# Fitting a helical minibinder to a DUF1499 protein

The starting design was a 90-residue minibinder that laid its second helix across the strands and loops of a bacterial DUF1499 domain-containing protein.

Target sequence: MCDTMTLWRNFLFVVFLTLPVAAPGAESEHMTKRFAPCPDSPNCVSSDATDPAHYTAPFALIIPARQAWPLVREAMKEIPRTEITNDTDFYLRAECTSLVFRFVDDLELELRAGDGIIAVRSASRTGYSDFGVNRRRVERLREALRSRGVVK

Starting binder sequence: MKEIEAEGNAFLASQEKLVEAFVAAGVTEEHKEIMYDNKRFFFNGLVKKIKAILGKGTKEEKKNVKKLLKKFQKKLGEFIKILNEAQAAQ

Modelled complex:
């Protein structure tokens, strides 16, 4: 009879040997980051959301990611009243300010080259309803990128 | 409830006048942005009152405020539709 101590000891041994976070392969792989969840309020859309109210499709790349990312950065800068606040080889964040009352929305893009997509999140900092502003921003960016031959 | 309804009706009346002015001037994308921004401002200004009723209100009060919000959202959606239709006709 295999006792519970034997099974528990073997499980710990396998887990210990297979979970070194510092292993070279694990350090060379970018840990998949998911955007923060949308709050319950309808002023957030995300390609990581699972519910239809917050979901928006990611941008599906049709050119290599290395060629796409600079074009995405330029398209993001062209969104009215938008300031990029974080810019890396795989992540862009911008503050988008509304025309009259200067509400600030955050736009985030993450390059997920292994999946051939750019993940997107657009969310208001304050309030409850944005009346579709964040979704419209994402769709305008998608169309700008589509017209440039970057995404589907 | 009466206060939220009165403020909402006054807001709707002001937005209707803006829609008429924008249609007369020739509708632009900036006009539509103004309408959306006004909506955000108005509803954000009411959020505390609405949350208070939804949290602590009677069953009837909760039902009435939800019905009122649906009415406001529907009427505001109609204003954007009017602008879209007018713009398409230009």
């Amino acid at each position: 009879m295999c006792d519970t101590m034997t099974l528990w000891r073997n499980f710990l041994f396998v887990v210990f040997l297979t979970l070194p976070v510092a292993a070279p392969g694990a350090e060379s792989e970018h840990m998949t980051k998911r955007f923060a969840p949308c709050p319950d309020s309808p002023n957030c859309v995300s390609s990581d959301a699972t519910d239809p109210a917050h979901y928006t499709a990611p941008f599906a790349l049709i050119i290599p990611a290395r060629q796409a990312w600079p074009l995405v950065r330029e398209a993001m800068k062209e969104i009215p009243r938008t300031e990029i606040t974080n810019d890396t080889d795989f992540y862009l964040r911008a503050e988008c300010t509304s025309l009259v009352f200067r509400f600030v929305d955050d736009l985030e893009l993450e390059l997920r080259a292994g999946d051939g997509i750019i993940a997107v999140r657009s969310a208001s900092r304050t309030g409850y309803s944005d009346f579709g502003v964040n979704r419209r921003r994402v769709e305008r960016l998608r169309e700008a990128l589509r017209s440039r031959g970057v995404v589907k | 409830m009466k206060e939220i309804e009165a403020e909402g009706n006054a807001f709707l009346a002001s937005q209707e006048k803006l829609v008429e002015a924008f249609v007369a001037a020739g509708v632009t994308e900036e006009h539509k942005e103004i309408m959306y921004d006004n909506k955000r401002f108005f509803f954000n200004g009411l959020v505390k009152k609405i949350k208070a009723i939804l949290g602590k209100g009677t069953k009837e009060e909760k039902k009435n405020v939800k019905k009122l919000l649906k009415k406001f959202q529907k009427k505001l959606g109609e204003f954007i539709k009017i602008l879209n239709e007018a713009q398409a006709a230009q």

Near the start of that helix, binder E29 and E33 formed salt bridges with target R140 and R81, respectively. In the middle, binder I34, D37 and F41 covered a hydrophobic patch made of target V100, F101 and F103, while binder R40 paired with target D105. Binder Y36, K39 and F43 gathered around target F131, and binder N44 hydrogen-bonded to the backbone of target Y128.

All structures and binding effects described here were computed, and however plausible, none was measured. Each mutant was built on and compared with the working design, meaning the best one so far.

## Helix 2 beside the target's L99 loop

The first mutant, E30R, gave a large predicted loss of affinity. Binder E30 had only grazed target L99, yet with arginine there the binder could not be placed reliably. The change reversed a charge, but so faint a contact did not explain the result.

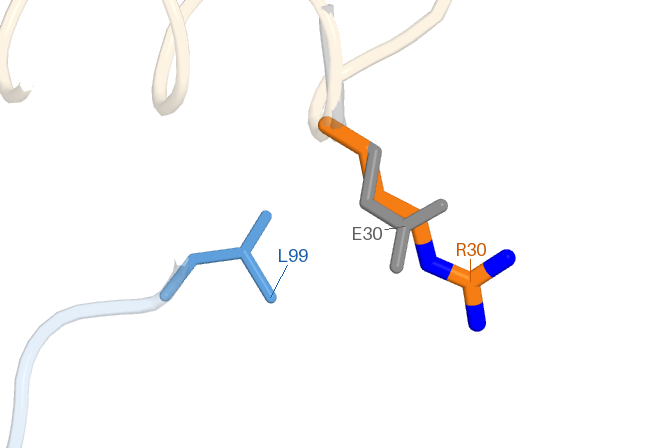
Binder change E30R near target L99, overlaid on the earlier pose, with the old side chain gray, the new one orange and the target blue. Dashes in these pictures mark polar contacts in a single prediction; the text goes by what most predictions agree on, which may be fewer bonds.

With E30Y, D37R and N44H together, the modelled interface deteriorated sharply, and no convincing binding position emerged. Binder D37 had hydrogen-bonded to target S98 and the backbone of V100 and F101, while binder N44 had held the backbone of target Y128. A long, positive arginine seemed a poor substitute for a compact carboxylate, though any of the three changes could have contributed.

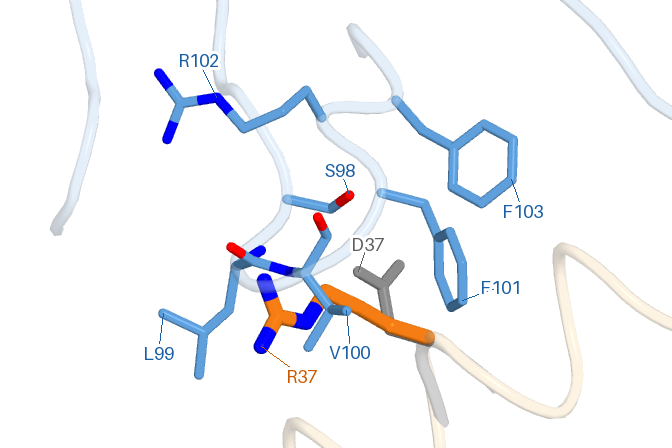
Binder change D37R, overlaid on the earlier pose beside target residues S98 through F103.

## Around the target's phenylalanines

Pairing E30Q with F43M decreased predicted affinity steeply. Binder F43 had rested against target F131, and binder E30 had brushed target L99; the mutant's placement was uncertain. Trading a flat ring for a flexible chain may have weakened the packing, but its effect could not be separated from that of E30Q.

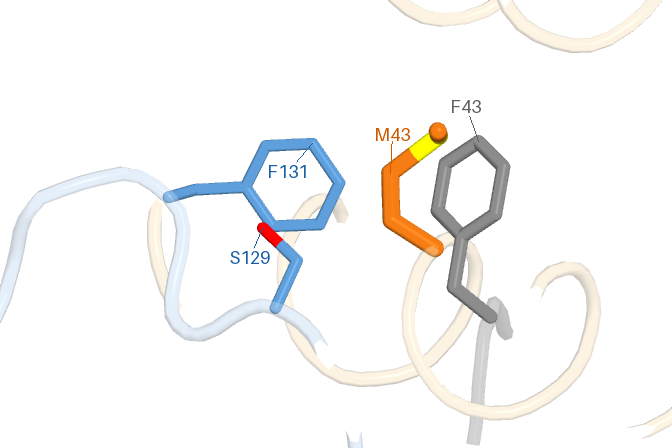
Binder change F43M, superimposed on the earlier pose with target S129 and F131.

F41L was predicted to destabilize the complex severely. Binder F41 had packed against target F101 and F103, and the leucine version found no dependable fit. Since leucine is also hydrophobic, the site probably needed the reach and broad face of an aromatic ring.

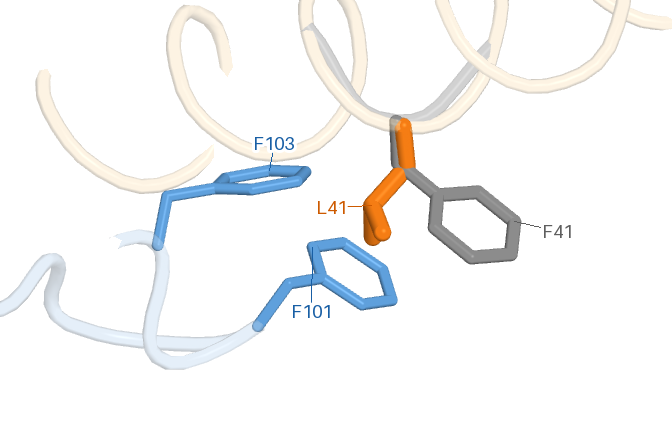
Binder change F41L, overlaid on the earlier pose with target F101 and F103.

The combination of Y36W and F43L brought a large predicted loss, leaving the bound arrangement unresolved. Both original binder rings had touched target F131, and Y36 had also packed against and hydrogen-bonded to target R136. Tryptophan added bulk and removed the hydroxyl, while leucine removed a ring. Either might have spoiled the fit.

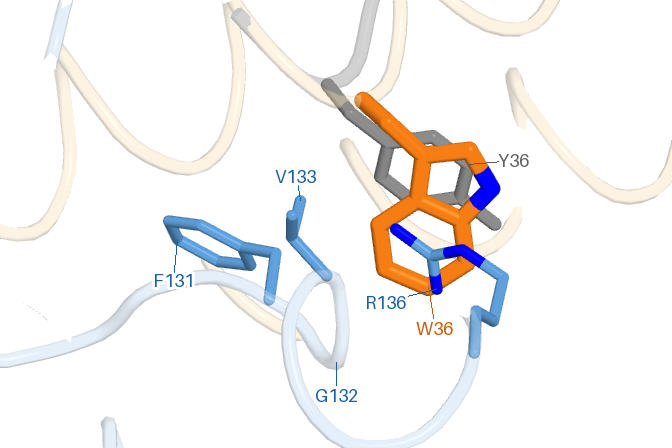
Binder change Y36W, laid onto the earlier pose near target F131, V133 and R136.

For F41Y, predicted affinity decreased. The tyrosine still lay against target F101 and F103, and the loss was milder than with leucine. This suggested that the ring preserved the fit, while the added hydroxyl carried a cost in nonpolar surroundings.

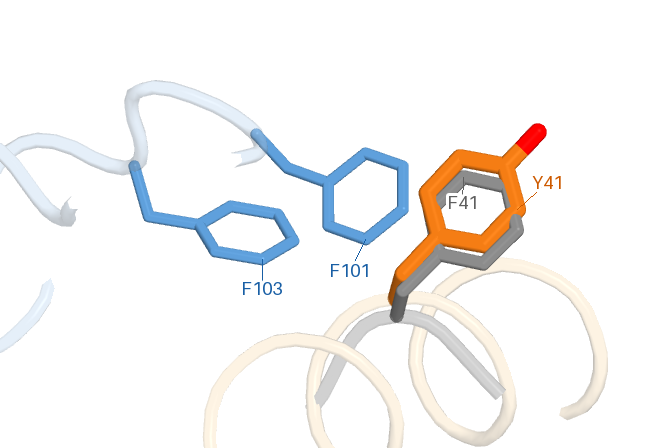
Binder change F41Y beside target F101 and F103.

A mutant carrying Y36P, F41M and V47L was predicted to destabilize the complex greatly, and it had no reliable docked structure. It removed the binder rings facing target F131 and R136 on one side and F101 and F103 on the other, and altered a valine that skimmed target Y128. Proline also tends to disrupt helices, so several causes were plausible.

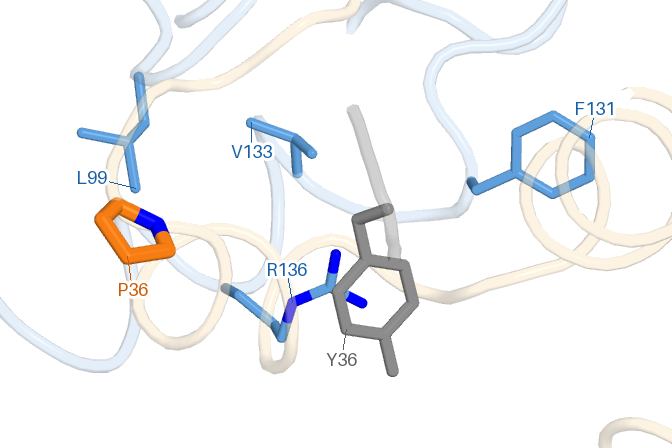
Binder change Y36P, overlaid on the earlier pose with target L99, F131, V133 and R136.

## The rim of the interface and helix 3

E29D left predicted affinity essentially unchanged. The shorter acid lost the salt bridge to target R140, the binder shifted, and binder I34 picked up a contact with target L99. The bridge was apparently dispensable, or the new packing made up for it. The starting sequence remained the working design.

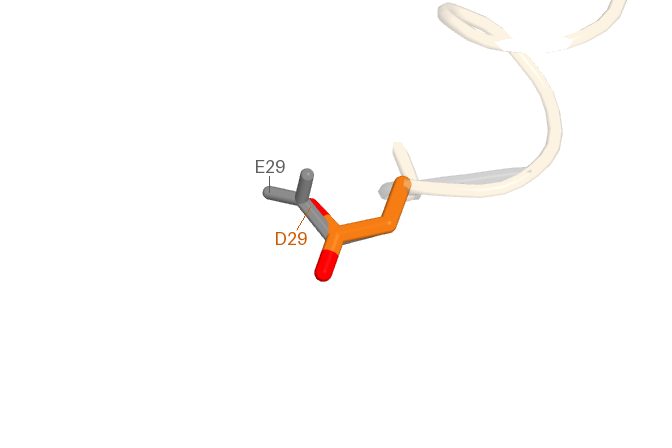
Binder change E29D, with the old binder laid onto the new pose and no target residue close enough to draw.

With E30R, E61W and Q73E, the modelled interface improved. Binder R30 packed against target L99 and binder E73 against target F131, where their predecessors had made only glancing contact. Binder W61 had no steady partner, and binder N44 gained a hydrogen bond to the backbone of target S129.

All three changes entered the working design, with none individually responsible as far as could be shown. E30R alone had produced a large predicted loss, so its effect appeared to depend on the surrounding sequence.

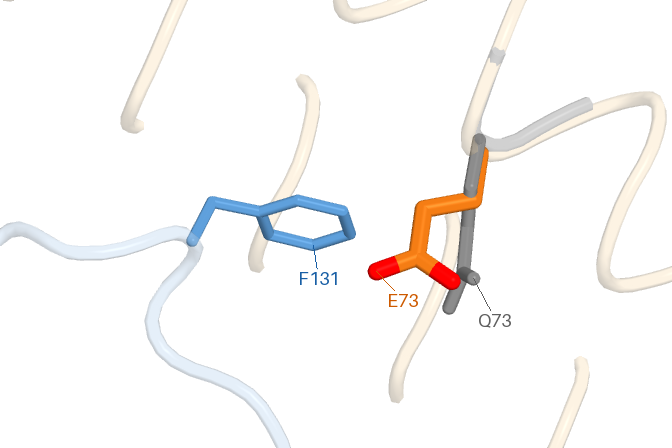
Binder change Q73E beside target F131, with the old binder laid onto the new pose.

## The middle of helix 2

D37L caused a steep decrease in predicted affinity relative to the new working design. Leucine is close to aspartate in shape, but its side chain could not supply the hydrogen bonds to target S98, V100 and F101. Losing those bonds may be why no clear binding position remained.

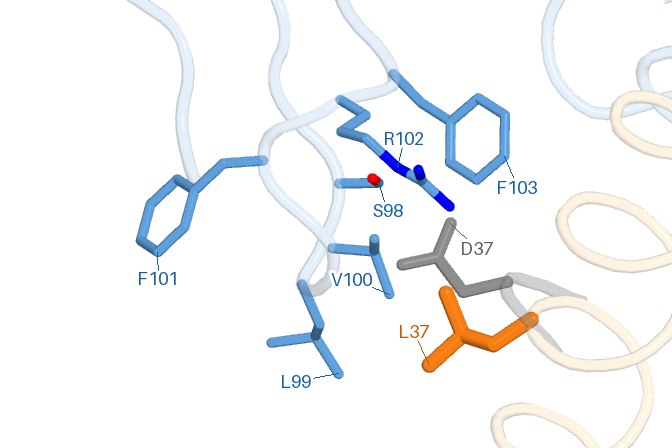
Binder change D37L with target residues S98 through F103.

Combining F41L, F43M and N44S made the modelled interface deteriorate badly, to the point that its geometry was uncertain. The two binder rings had covered target F101, F103 and F131, while binder N44 had touched target G127 and bonded to the backbone of Y128 and S129. F41L had been damaging alone in the starting design and might have sufficed here, so this said little about serine.

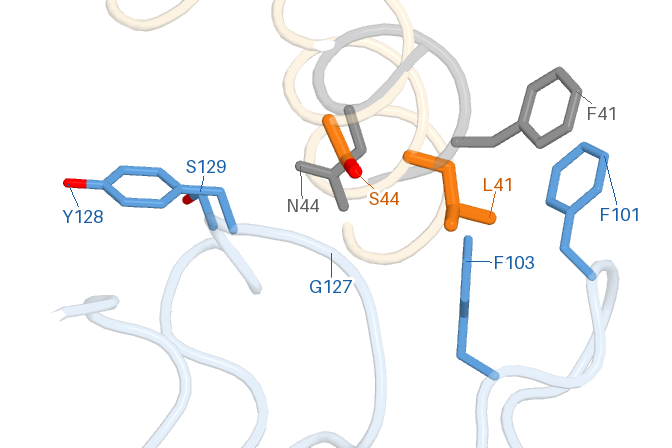
Binder changes F41L and N44S, overlaid on the earlier pose with target F101, F103 and G127 through S129.

D37E produced a large predicted loss. The glutamate kept hydrogen bonds to target S98 and the backbone of V100 and F101, and even added one to the backbone of L99. However, it no longer packed against target F103, and binder I34 lost touch with target V100. The extra methylene may have nudged the helix away from the patch, a cost that an additional hydrogen bond need not repay.

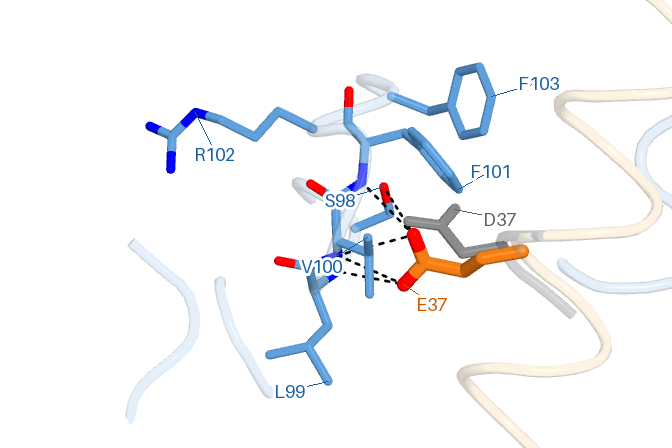
Binder change D37E alongside target residues S98 through F103.

Y36L was predicted to destabilize the complex strongly. In the working design, binder Y36 had leaned on target R136 and hydrogen-bonded to it; with leucine, the binder had no trustworthy placement. The missing ring, the missing hydroxyl or both were likely responsible.

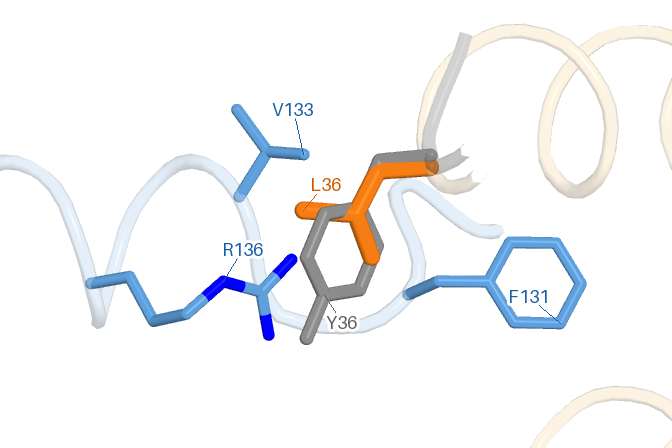
Binder change Y36L, superimposed on the earlier pose near target F131, V133 and R136.

When R40F, N44I and E73R were introduced together, predicted affinity decreased sharply and no bound arrangement was convincing. Binder R40 had formed a salt bridge with target D105, hydrogen-bonded to S124 and packed against F103 and D130. Phenylalanine could not reproduce those polar bonds, nor isoleucine those of binder N44, and E73R reversed a charge beside target F131. The lost bonds were a plausible cause, though no change was isolated.

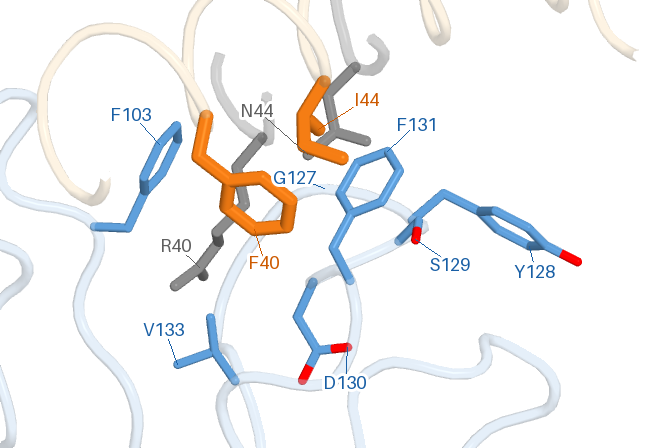
Binder changes R40F and N44I, overlaid on the earlier pose with target F103, G127 through F131, and V133.

## The binder's outer surface

K51E with N84R yielded a large predicted gain, and both joined the working design. Neither binder position made steady contact with the target before or after. Elsewhere, binder V47, W61 and V65 closed around target Y128, while binder I34 lost its contact with target V100. The altered charges may have changed how helices 2 and 3 settled, but the contacts did not reveal how, or which change mattered.

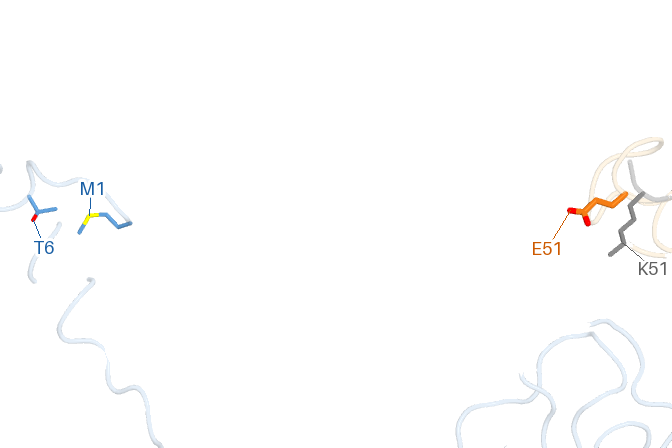
Binder change K51E with target M1 and T6.

## The F131 and F103 patches

K39F increased predicted affinity and was carried forward. Both the lysine and the phenylalanine packed against target F131, so the partner stayed the same. An aromatic face probably matched that ring better than a flexible chain ending in a charge.

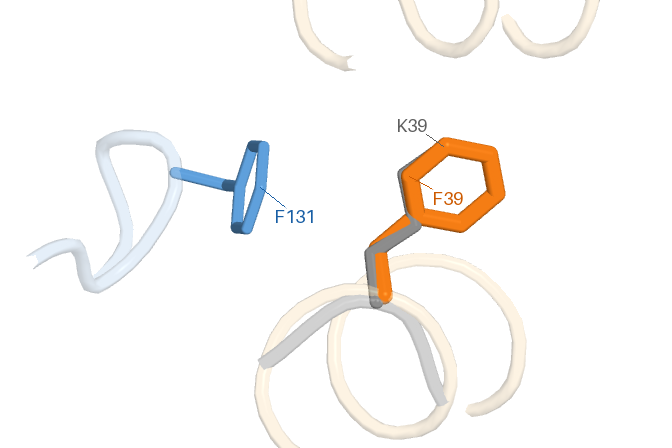
Binder change K39F beside target F131.

The pair D37Y and F41Y gave a predicted loss and was not kept. Binder Y37 spread over target S98, L99, V100, R102 and F103 but made none of the aspartate's hydrogen bonds. Binder Y41 touched target R102 and F103, and neither tyrosine retained target F101. Broad packing may have partly offset the missing bonds, although F41Y had already been unfavorable alone and the two effects could not be separated.

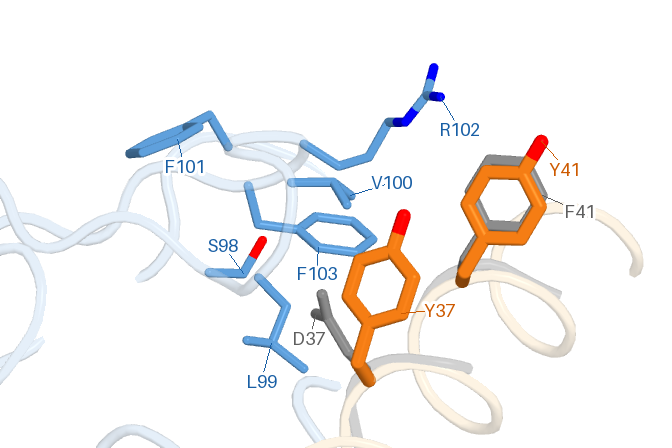
Binder changes D37Y and F41Y with target residues S98 through F103.

## The interface as a whole

The best design carried E30R, K39F, K51E, E61W, Q73E and N84R. It showed a large predicted gain over the start, with a confidently modelled interface.

Final binder sequence: MKEIEAEGNAFLASQEKLVEAFVAAGVTERHKEIMYDNFRFFFNGLVKKIEAILGKGTKEWKKNVKKLLKKFEKKLGEFIKILREAQAAQ

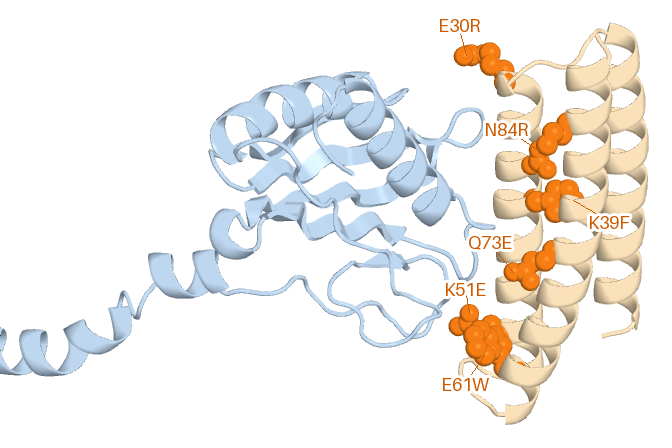
The final complex, with the target pale blue, the binder pale orange and side chains that differ from the start shown as orange spheres.

The predictions favored a helix with closely fitted polar anchors. The clearest was binder D37, a short acid bonded to target S98 and the neighboring loop backbone. The best design also kept binder R40 against target D105 and S124, binder N44 against the backbone of target Y128 and S129, and binder E33 against target R81, though none of these three was tested alone.

Around those anchors, the predictions favored rings: binder F41 on target F101 and F103, binder Y36 on target R136, and binder F39 and F43 on target F131. Further cover for target F131 came from binder L69, F72, E73 and L76, while the hydrophobic binder residues V47, W61, V65 and L69 surrounded target Y128. Away from direct contact, binder E51 and R84 were favored as a pair.

On the same computed evidence, the changes to avoid were lengthening binder D37 or making it nonpolar, replacing the ring at binder position 36 or 41 with leucine, and adding a hydroxyl to binder F41. At these central positions, matching charge or hydrophobicity was not enough to preserve predicted affinity, and side-chain length and shape appeared to matter too.